The target is a DUF2087 domain-containing protein from bacteria of the candidate phyla, and the sequence here may be just one domain of it.

Target sequence: MAREWSDWEQKVLDTFLDGERLIRIPAKRKKRDVVLRFLQREFEPGIEYPEPEVNRILRRYHRDCATLRRELFESGYLHRRGGGGAYWRTKG

Starting binder, an 89-residue miniprotein: DPYSEDSLSEEEMKARIREFLDWLRSQGVLKNSELEIILKPERGYLQLIFKVRDLKNPERVLAMRAWFKKEENIERFKELFLKLWKEKQ

Structure prediction before any mutation:
């Protein structure tokens, strides 16, 4: 199977993920972006999720799921329909 | 395990399911839709996935997930989902 992460990106993931948990949200944008792209993969393309489900998926990694959800949205890895209805994965 | 759903009571399971069904209704998808239930293994857990396709707009698929370590709780959650789903039809 082809590698999905460069050596540097894999090192970022190894640093900030401890098995199934995110140790902390990276402060530097380039490192944070790697973590956000990793988290995006928890969502199936073409599927819409309500906000509570997005929160539950993200809480598996970190208790501050609201920050992760906002970062995913602001970085373009998740979109949402206005009115608080649905989230879905994009290429970002 | 704080991320496993195995500790949910029956009332908590029903509340989770009703939350999703209420959301489906708010999206106009509760009726005239097709339900698919998927069991997907995931490193130490079993994911139970409920996908609902809007038959009026088939490109839309709406979903919820639950994670379990115990198969008995998967079956219990699935049975509760189907019961509540049927009641709302």
């Amino acid at each position: 199977m082809a590698r999905e992460w460069s050596d540097w990106e894999q090192k970022v993931l190894d640093t900030f993920l401890d098995g199934e948990r995110l140790i902390r949200i990276p402060a530097k944008r380039k490192k944070r972006d790697v973590v956000l792209r990793f988290l995006q993969r928890e969502f199936e393309p073409g599927i819409e999720y309500p906000e509570p489900e997005v929160n539950r998926i993200l809480r598996r990694y970190h208790r501050d799921c609201a920050t992760l959800r906002r970062e995913l949205f602001e970085s373009g890895y998740l979109h949402r329909r206005g009115g608080g209805g649905a989230y879905w994965r994009t290429k970002g | 395990d704080p991320y496993s759903e195995d500790s949910l009571s029956e009332e908590e399971m029903k509340a989770r399911i009703r939350e999703f069904l209420d959301w489906l209704r708010s999206q106009g998808v509760l009726k005239n839709s097709e339900l698919e239930i998927i069991l997907k293994p995931e490193r130490g857990y079993l994911q139970l996935i409920f996908k609902v396709r809007d038959l009026k707009n088939p490109e839309r698929v709406l979903a919820m997930r639950a994670w379990f370590k115990k198969e008995e709780n998967i079956e219990r959650f699935k049975e509760l989902f189907l019961k509540l789903w049927k009641e709302k039809q």

The target's site includes a strand running from Glu48 to Pro50, the loop before it bearing Glu44 and Ile47, and a helix presenting Glu53, Arg56, Ile57 and Arg60. The binder pairs its third strand with the target's strand, while Trp23 on its first helix rests against that same stretch.

All structures and outcomes here are computed predictions, unverified by experiment. Each variant makes its swaps in the best binder so far, called the template.

Q: Relative to the starting design, would Leu62Met with Arg65Tyr be expected to raise or lower binding?

A: Raise it, most likely. Both sit on the binder's third strand, where Met62 lies against target Glu48 as leucine did. Tyr65 gives up arginine's hydrogen bond to the backbone of target Glu42, keeps contact with target Ile57, and both touches and hydrogen-bonds to target Tyr49. An aromatic ring with a polar tip plausibly suits these neighbours. Binder Phe20 also settles onto target Pro50. Both swaps enter the template.

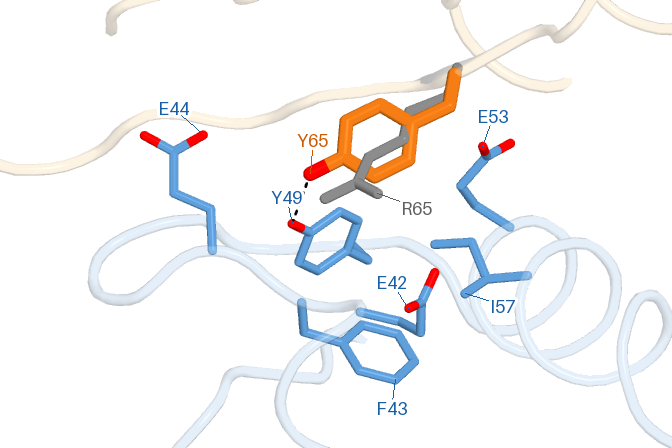
Arg65Tyr, with the old side chain in gray, the new in orange, and target residues including Glu42, Tyr49 and Ile57 in blue. The close-ups each come from a single predicted structure, whose polar contacts are dashed; a bond that most other predictions lack is treated as absent in the text.

Q: Does Gln27Gly with Arg43Lys help or hurt?

A: Neither, by prediction, so the template stays. Glycine removes a hydrogen bond from the binder's first helix to target Arg81. In a binder loop, Arg43 only grazed target Gly19 and Glu20, and lysine finds no lasting partner. These contacts appear dispensable.

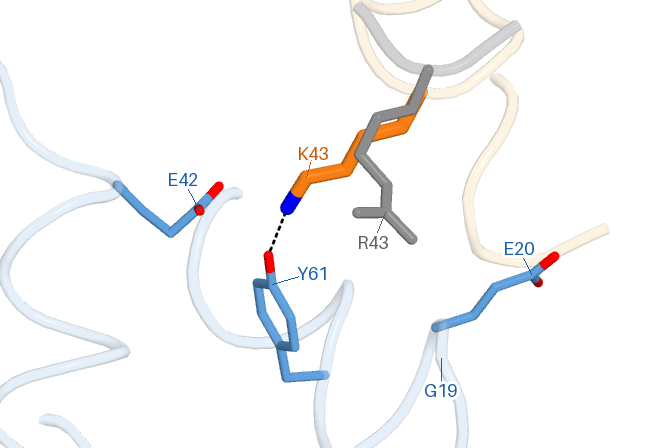
Arg43Lys near target Gly19, Glu20, Glu42 and Tyr61.

Q: How does Met62Val with Tyr65Phe rate: helpful, harmful or neutral?

A: Harmful, in the model. Val62 touches target Glu48 and Pro50, but binder Trp23 loses its hold on target Glu48 and Tyr49. Phe65 stays against target Tyr49 and Ile57 and adds Glu53, yet has no hydroxyl to hydrogen-bond with Tyr49. Either loss could be responsible, and neither swap is kept.

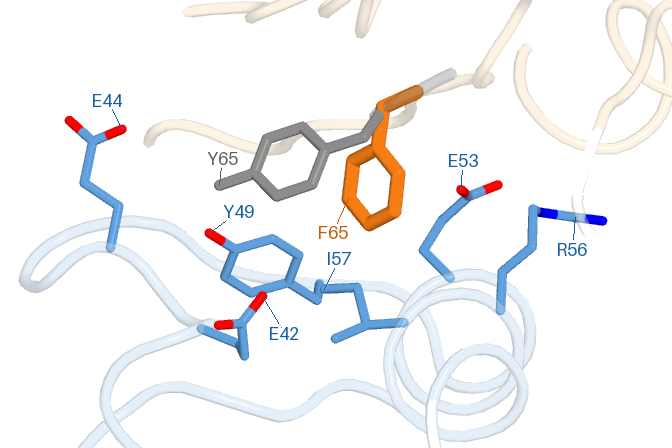
Tyr65Phe beside target Tyr49, Glu53 and Ile57.

Q: Does Lys51Tyr with Ala63Asn raise predicted binding?

A: It doesn't; it lowers it. On the binder's second strand, Tyr51 trades lysine's salt bridge with target Glu44 for a neutral hydrogen bond and leaves target Ile47. Asn63 preserves the strand pairing but brings a polar amide against target Ile47 and Tyr49, possibly a poor match. A new salt bridge from binder Arg16 to target Glu53 is not enough to compensate.

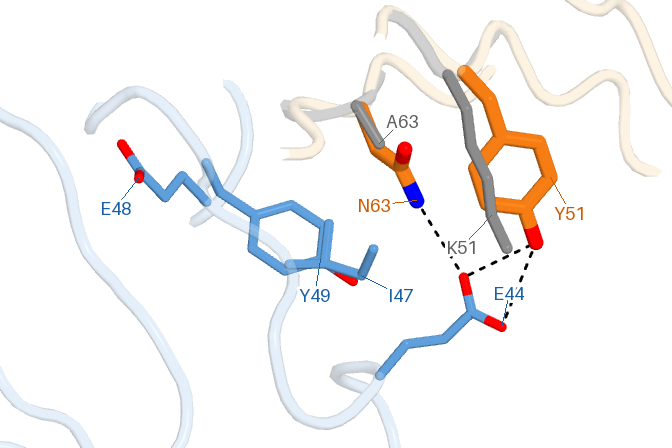
Ala63Asn and Lys51Tyr with target Glu44, Ile47, Glu48 and Tyr49.

Q: With Tyr3Phe and Met62Arg, is the binder expected to become less sticky toward the target?

A: Yes, less sticky. Phe3, in the binder's opening loop, retains contact with target Arg21 and Arg60 and adds Arg59. Arg62 forms a salt bridge with target Glu48 but also approaches target Arg81. Binder Arg60 already sits by that pair, so a second arginine may concentrate too much positive charge there.

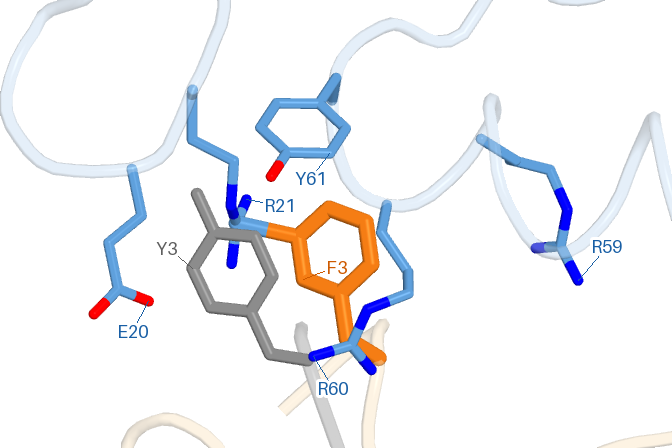
Tyr3Phe among target Arg21, Arg59 and Arg60.

Q: Would Arg60Glu with Val61Tyr be expected to raise or lower binding?

A: Lower it, most likely by a lot. Binder Arg60, in the loop before the third strand, formed a salt bridge with target Glu48, and glutamate turns that attraction into repulsion. Binder Tyr61 keeps valine's contact with target Ile47 and its backbone bond to Glu48. The charge reversal is the more obvious suspect, though the bulkier ring may contribute.

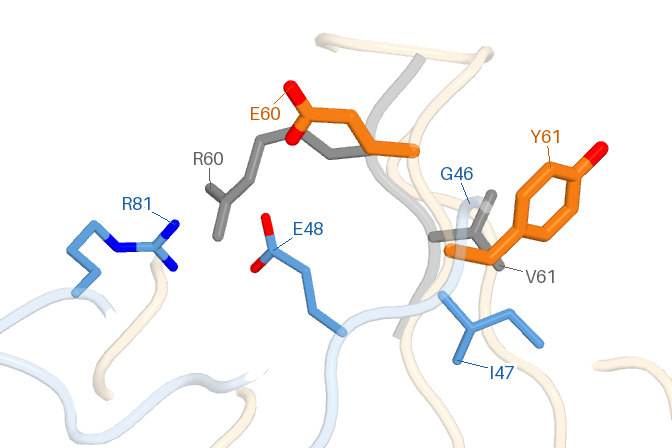
Val61Tyr and Arg60Glu beside target Ile47, Glu48 and Arg81.

Q: Does Tyr3Pro with Arg60Asn help or hurt?

A: It hurts badly, according to the prediction. Pro3 leaves target Arg21 and Arg60, and the short, neutral Asn60 loses the salt bridge to target Glu48. The binder shifts position, separating its Phe20 from target Pro50 and its Glu42 from target Arg60. Both variants that remove binder Arg60 have fared very poorly, suggesting it acts as an anchor.

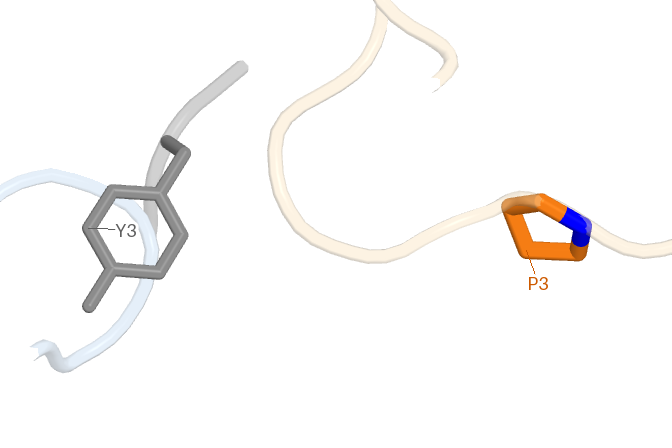
Tyr3Pro, with the old binder laid onto the new pose and no target residue near enough to draw.

Q: Is Glu42Phe with Lys51Glu helpful, harmful or neutral?

A: Very harmful, in the model. Glu42, on the binder's first strand, sat near the target's own Glu42 but formed a salt bridge with target Arg60; phenylalanine only brushes them. Binder Glu51 gives up the bridge to the acidic target Glu44. Two charge pairs vanish together, so their shares of the damage are unknown.

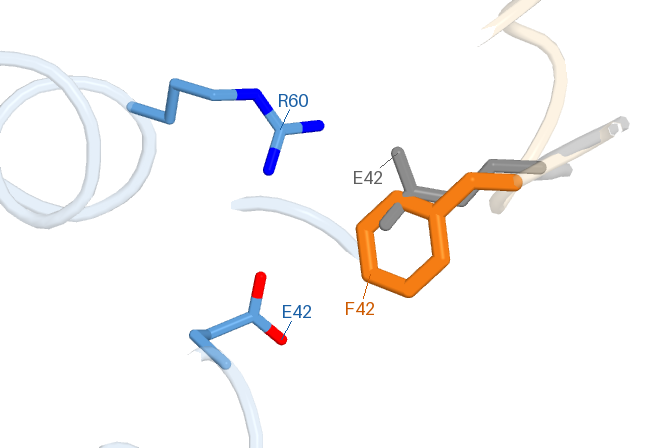
Glu42Phe near target Glu42 and Arg60.

Q: Does Tyr3Asp with Arg43Met raise predicted binding?

A: It doesn't; it lowers it sharply. Binder Asp3 abandons tyrosine's contacts with target Arg21 and Arg60 and puts a negative charge near target Glu20. Binder Met43 loses only arginine's faint contacts, along with its charge. Repulsion from this acidic spot may matter, but the contacts hardly explain so large a drop.

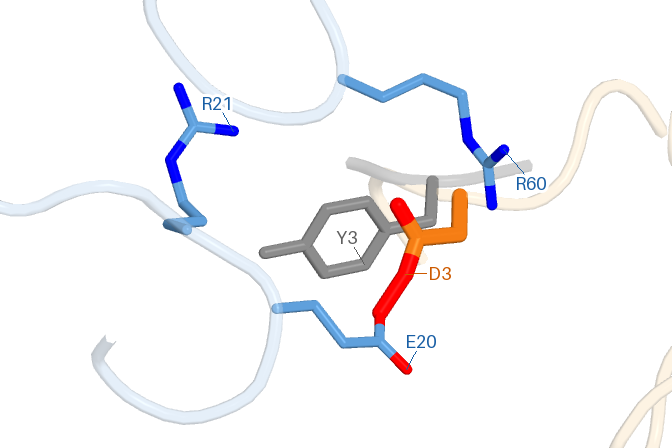
Tyr3Asp near target Glu20, Arg21 and Arg60.

Q: With Pro41Glu and Ala63Leu, does the modelled binder become less sticky?

A: Yes, less sticky. Position 41, on the binder's first strand, has no stable target contact either way. Leu63 adds contacts with target Ile47 and Tyr49, but two salt bridges disappear: binder Lys51 to target Glu44, and binder Glu42 to target Arg60. Since hydrophobic leucine fares poorly, as polar asparagine did, size may be the problem at 63.

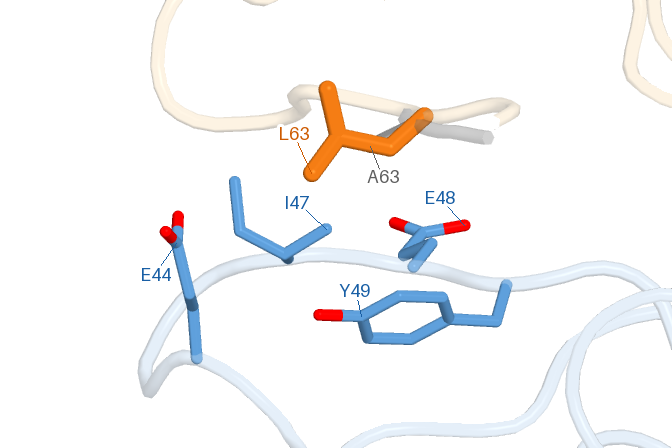
Ala63Leu beside target Glu44, Ile47 and Tyr49.

Q: Would Arg16Trp with Ala63Thr be expected to raise or lower binding?

A: Lower it, most likely. Trp16, on the binder's first helix, stays against target Arg56 and removes a like-charge pairing, which sounds favorable. Thr63, however, is another larger residue against target Ile47 and Tyr49, and binder Glu42 again loses its bridge to target Arg60. That fits crowding at 63 without clearing the tryptophan.

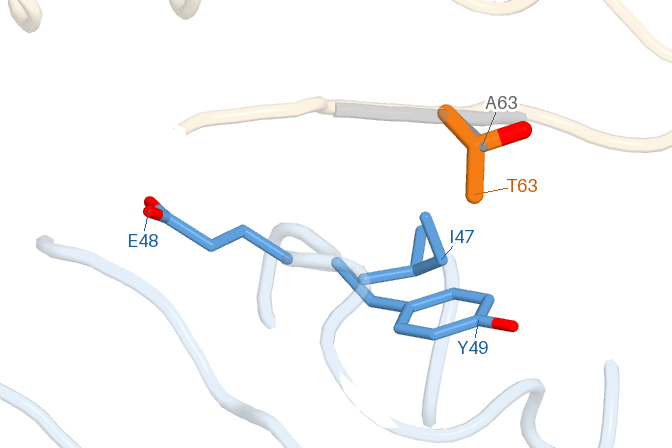
Ala63Thr with target Ile47, Glu48 and Tyr49.

Q: Does Tyr3Pro with Glu19Asp help or hurt?

A: Neither, by prediction, and the template stands. Binder Pro3 leaves target Arg21 and Arg60 and just skims Arg59. On the first helix, the shorter Asp19 loses glutamate's contact with target Pro52 and its salt bridge to Arg56. Proline is tolerated here, which points toward Arg60Asn as the trouble in its earlier pairing.

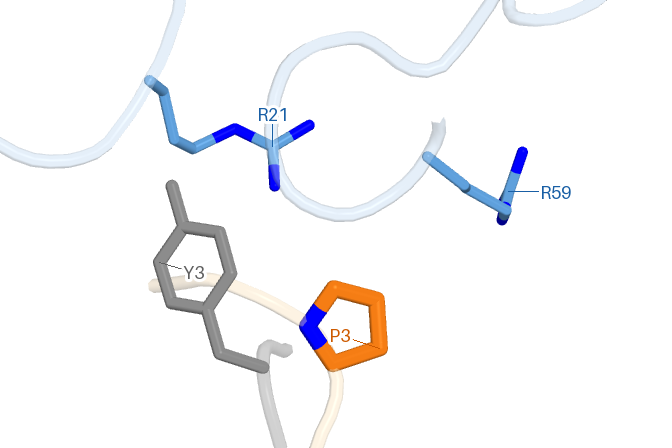
Tyr3Pro near target Arg21 and Arg59, with the old binder laid onto the new pose.

Q: How does Tyr3Gly with Met64Thr rate: helpful, harmful or neutral?

A: Helpful, in the model. With the ring gone, the backbone of binder Gly3 hydrogen-bonds to target Arg60, and binder Pro2 rests on target Arg21. On the third strand, Thr64 hydrogen-bonds to target Glu53, which methionine merely leaned on. A flexible loop and a hydroxyl facing a carboxylate are both plausible gains, and both swaps join the template.

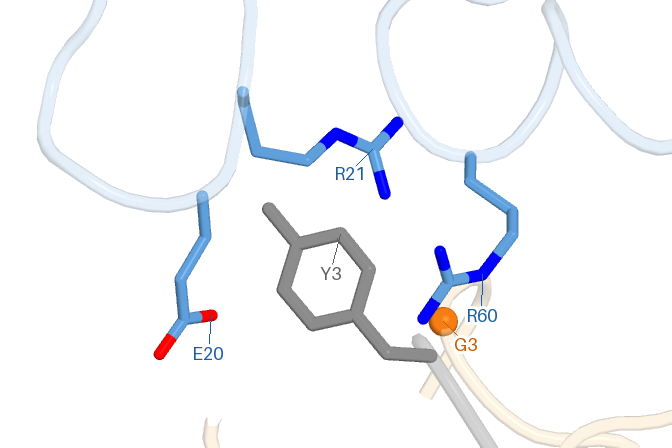
Tyr3Gly near target Glu20, Arg21 and Arg60.

Q: Does Glu19Gln with Arg43Lys raise predicted binding?

A: It doesn't; binding is about flat. Binder Gln19 still touches target Pro52 and replaces the salt bridge to target Arg56 with a hydrogen bond. In this template, binder Arg43 hydrogen-bonds to target Tyr61 but sits near the like-charged target Arg60. Lysine sheds both interactions, which may cancel out. Neither swap is kept.

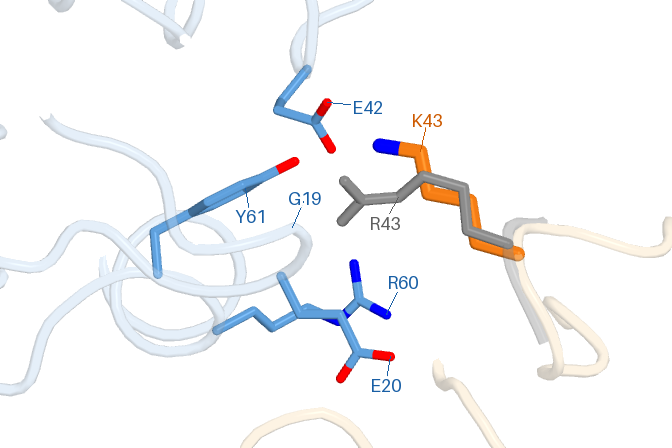
Arg43Lys near target Glu42, Arg60 and Tyr61.

Q: With Phe20Tyr and Lys51Phe, is the binder expected to become less sticky?

A: Yes, less sticky. Tyr20, on the binder's first helix, lies against target Pro50 as phenylalanine did. Binder Phe51 touches target Ile47 but forfeits the salt bridge to Glu44. Every replacement of Lys51 has come with a decline, suggesting its charge matters, although none was tested alone.

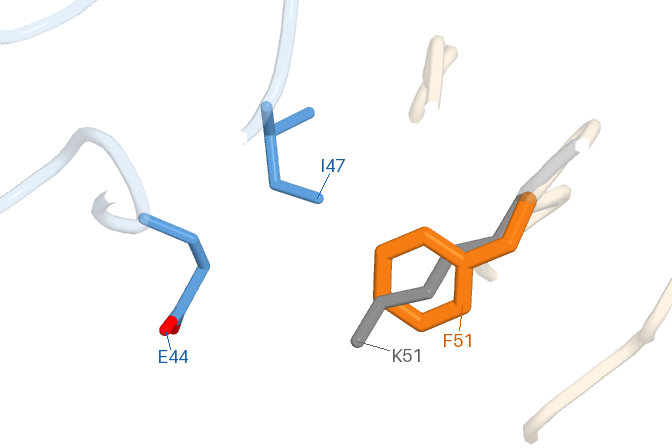
Lys51Phe beside target Glu44 and Ile47.

Q: Would Glu5Lys with Glu19Ile be expected to raise or lower binding?

A: Lower it, most likely. In the binder's opening loop, Lys5 loses glutamate's fleeting contact with target Arg56. Ile19 drops the salt bridge to that arginine and only grazes target Pro52, while binder Gly3 loses its bond to target Arg60. Asp19 lost the same bridge without apparent cost, so the cause may be the disturbed loop or a more positive surface facing the target's arginines.

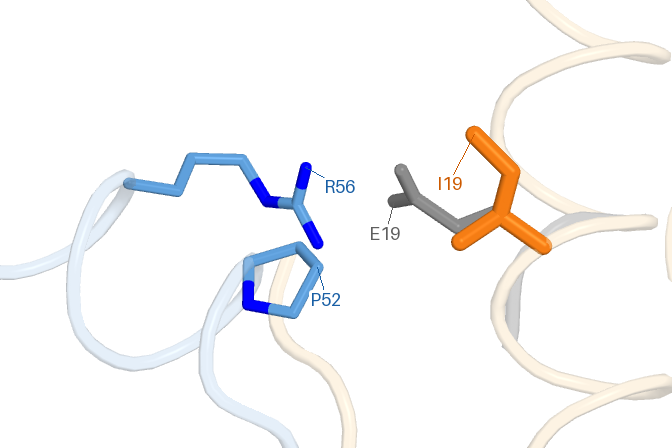
Glu19Ile near target Pro52 and Arg56.

Q: Does Pro2Glu with Tyr65Phe help or hurt?

A: It hurts, by prediction. Binder Glu2 gives up proline's contact with target Arg21, and Phe65 again lacks the hydrogen bond to target Tyr49. Binder Lys51 regains contact with target Ile47, but binder Glu42 loses its bridge to target Arg60. Two declines involving Phe65 suggest, without proving, that the hydroxyl is useful.

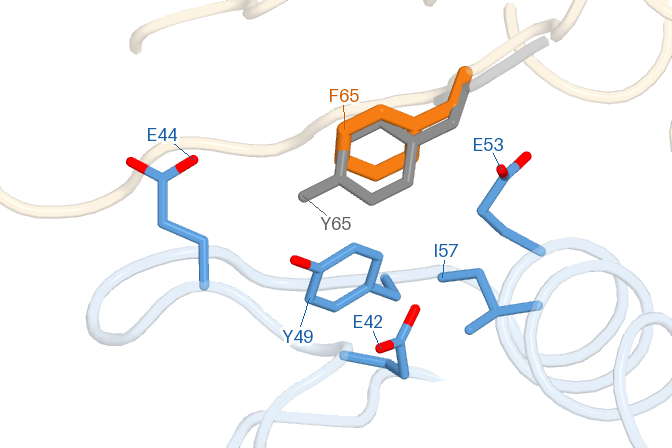
Tyr65Phe with target Tyr49, Glu53 and Ile57.

The best design overall carries Tyr3Gly, Leu62Met, Met64Thr and Arg65Tyr. It has a confidently modelled interface and is predicted to bind better than the starting design.

Final sequence: DPGSEDSLSEEEMKARIREFLDWLRSQGVLKNSELEIILKPERGYLQLIFKVRDLKNPERVMATYAWFKKEENIERFKELFLKLWKEKQ

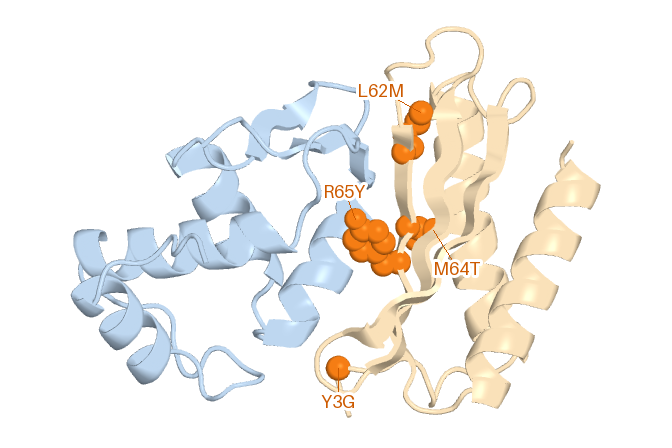
The whole final complex, with the target in pale blue, the binder in pale orange, and side chains that differ from the start as orange spheres.

What does this target want from a binder? The predictions favor a strand whose positions 61 and 63 pair with the backbone of target Glu48. Along it, they favor methionine at 62, a small alanine at 63, threonine at 64 for target Glu53, and tyrosine at 65 for target Tyr49 and Ile57. Binder Phe20 and Trp23 cover target Pro50, and binder Trp67, never varied, covers target Ile57 and Arg60.

Around that core, the predictions favor matched charges: binder Arg60 with target Glu48, binder Lys51 with target Glu44, and binder Glu42 with target Arg60. The opening loop does best with Pro2 and Gly3, while binder positions 19, 27 and 43 tolerate some change. With the caveat that every swap came paired with another, they argue against breaking those charge pairs, enlarging position 63, putting arginine or valine at 62, dropping the hydroxyl at 65, or placing an acid at 3.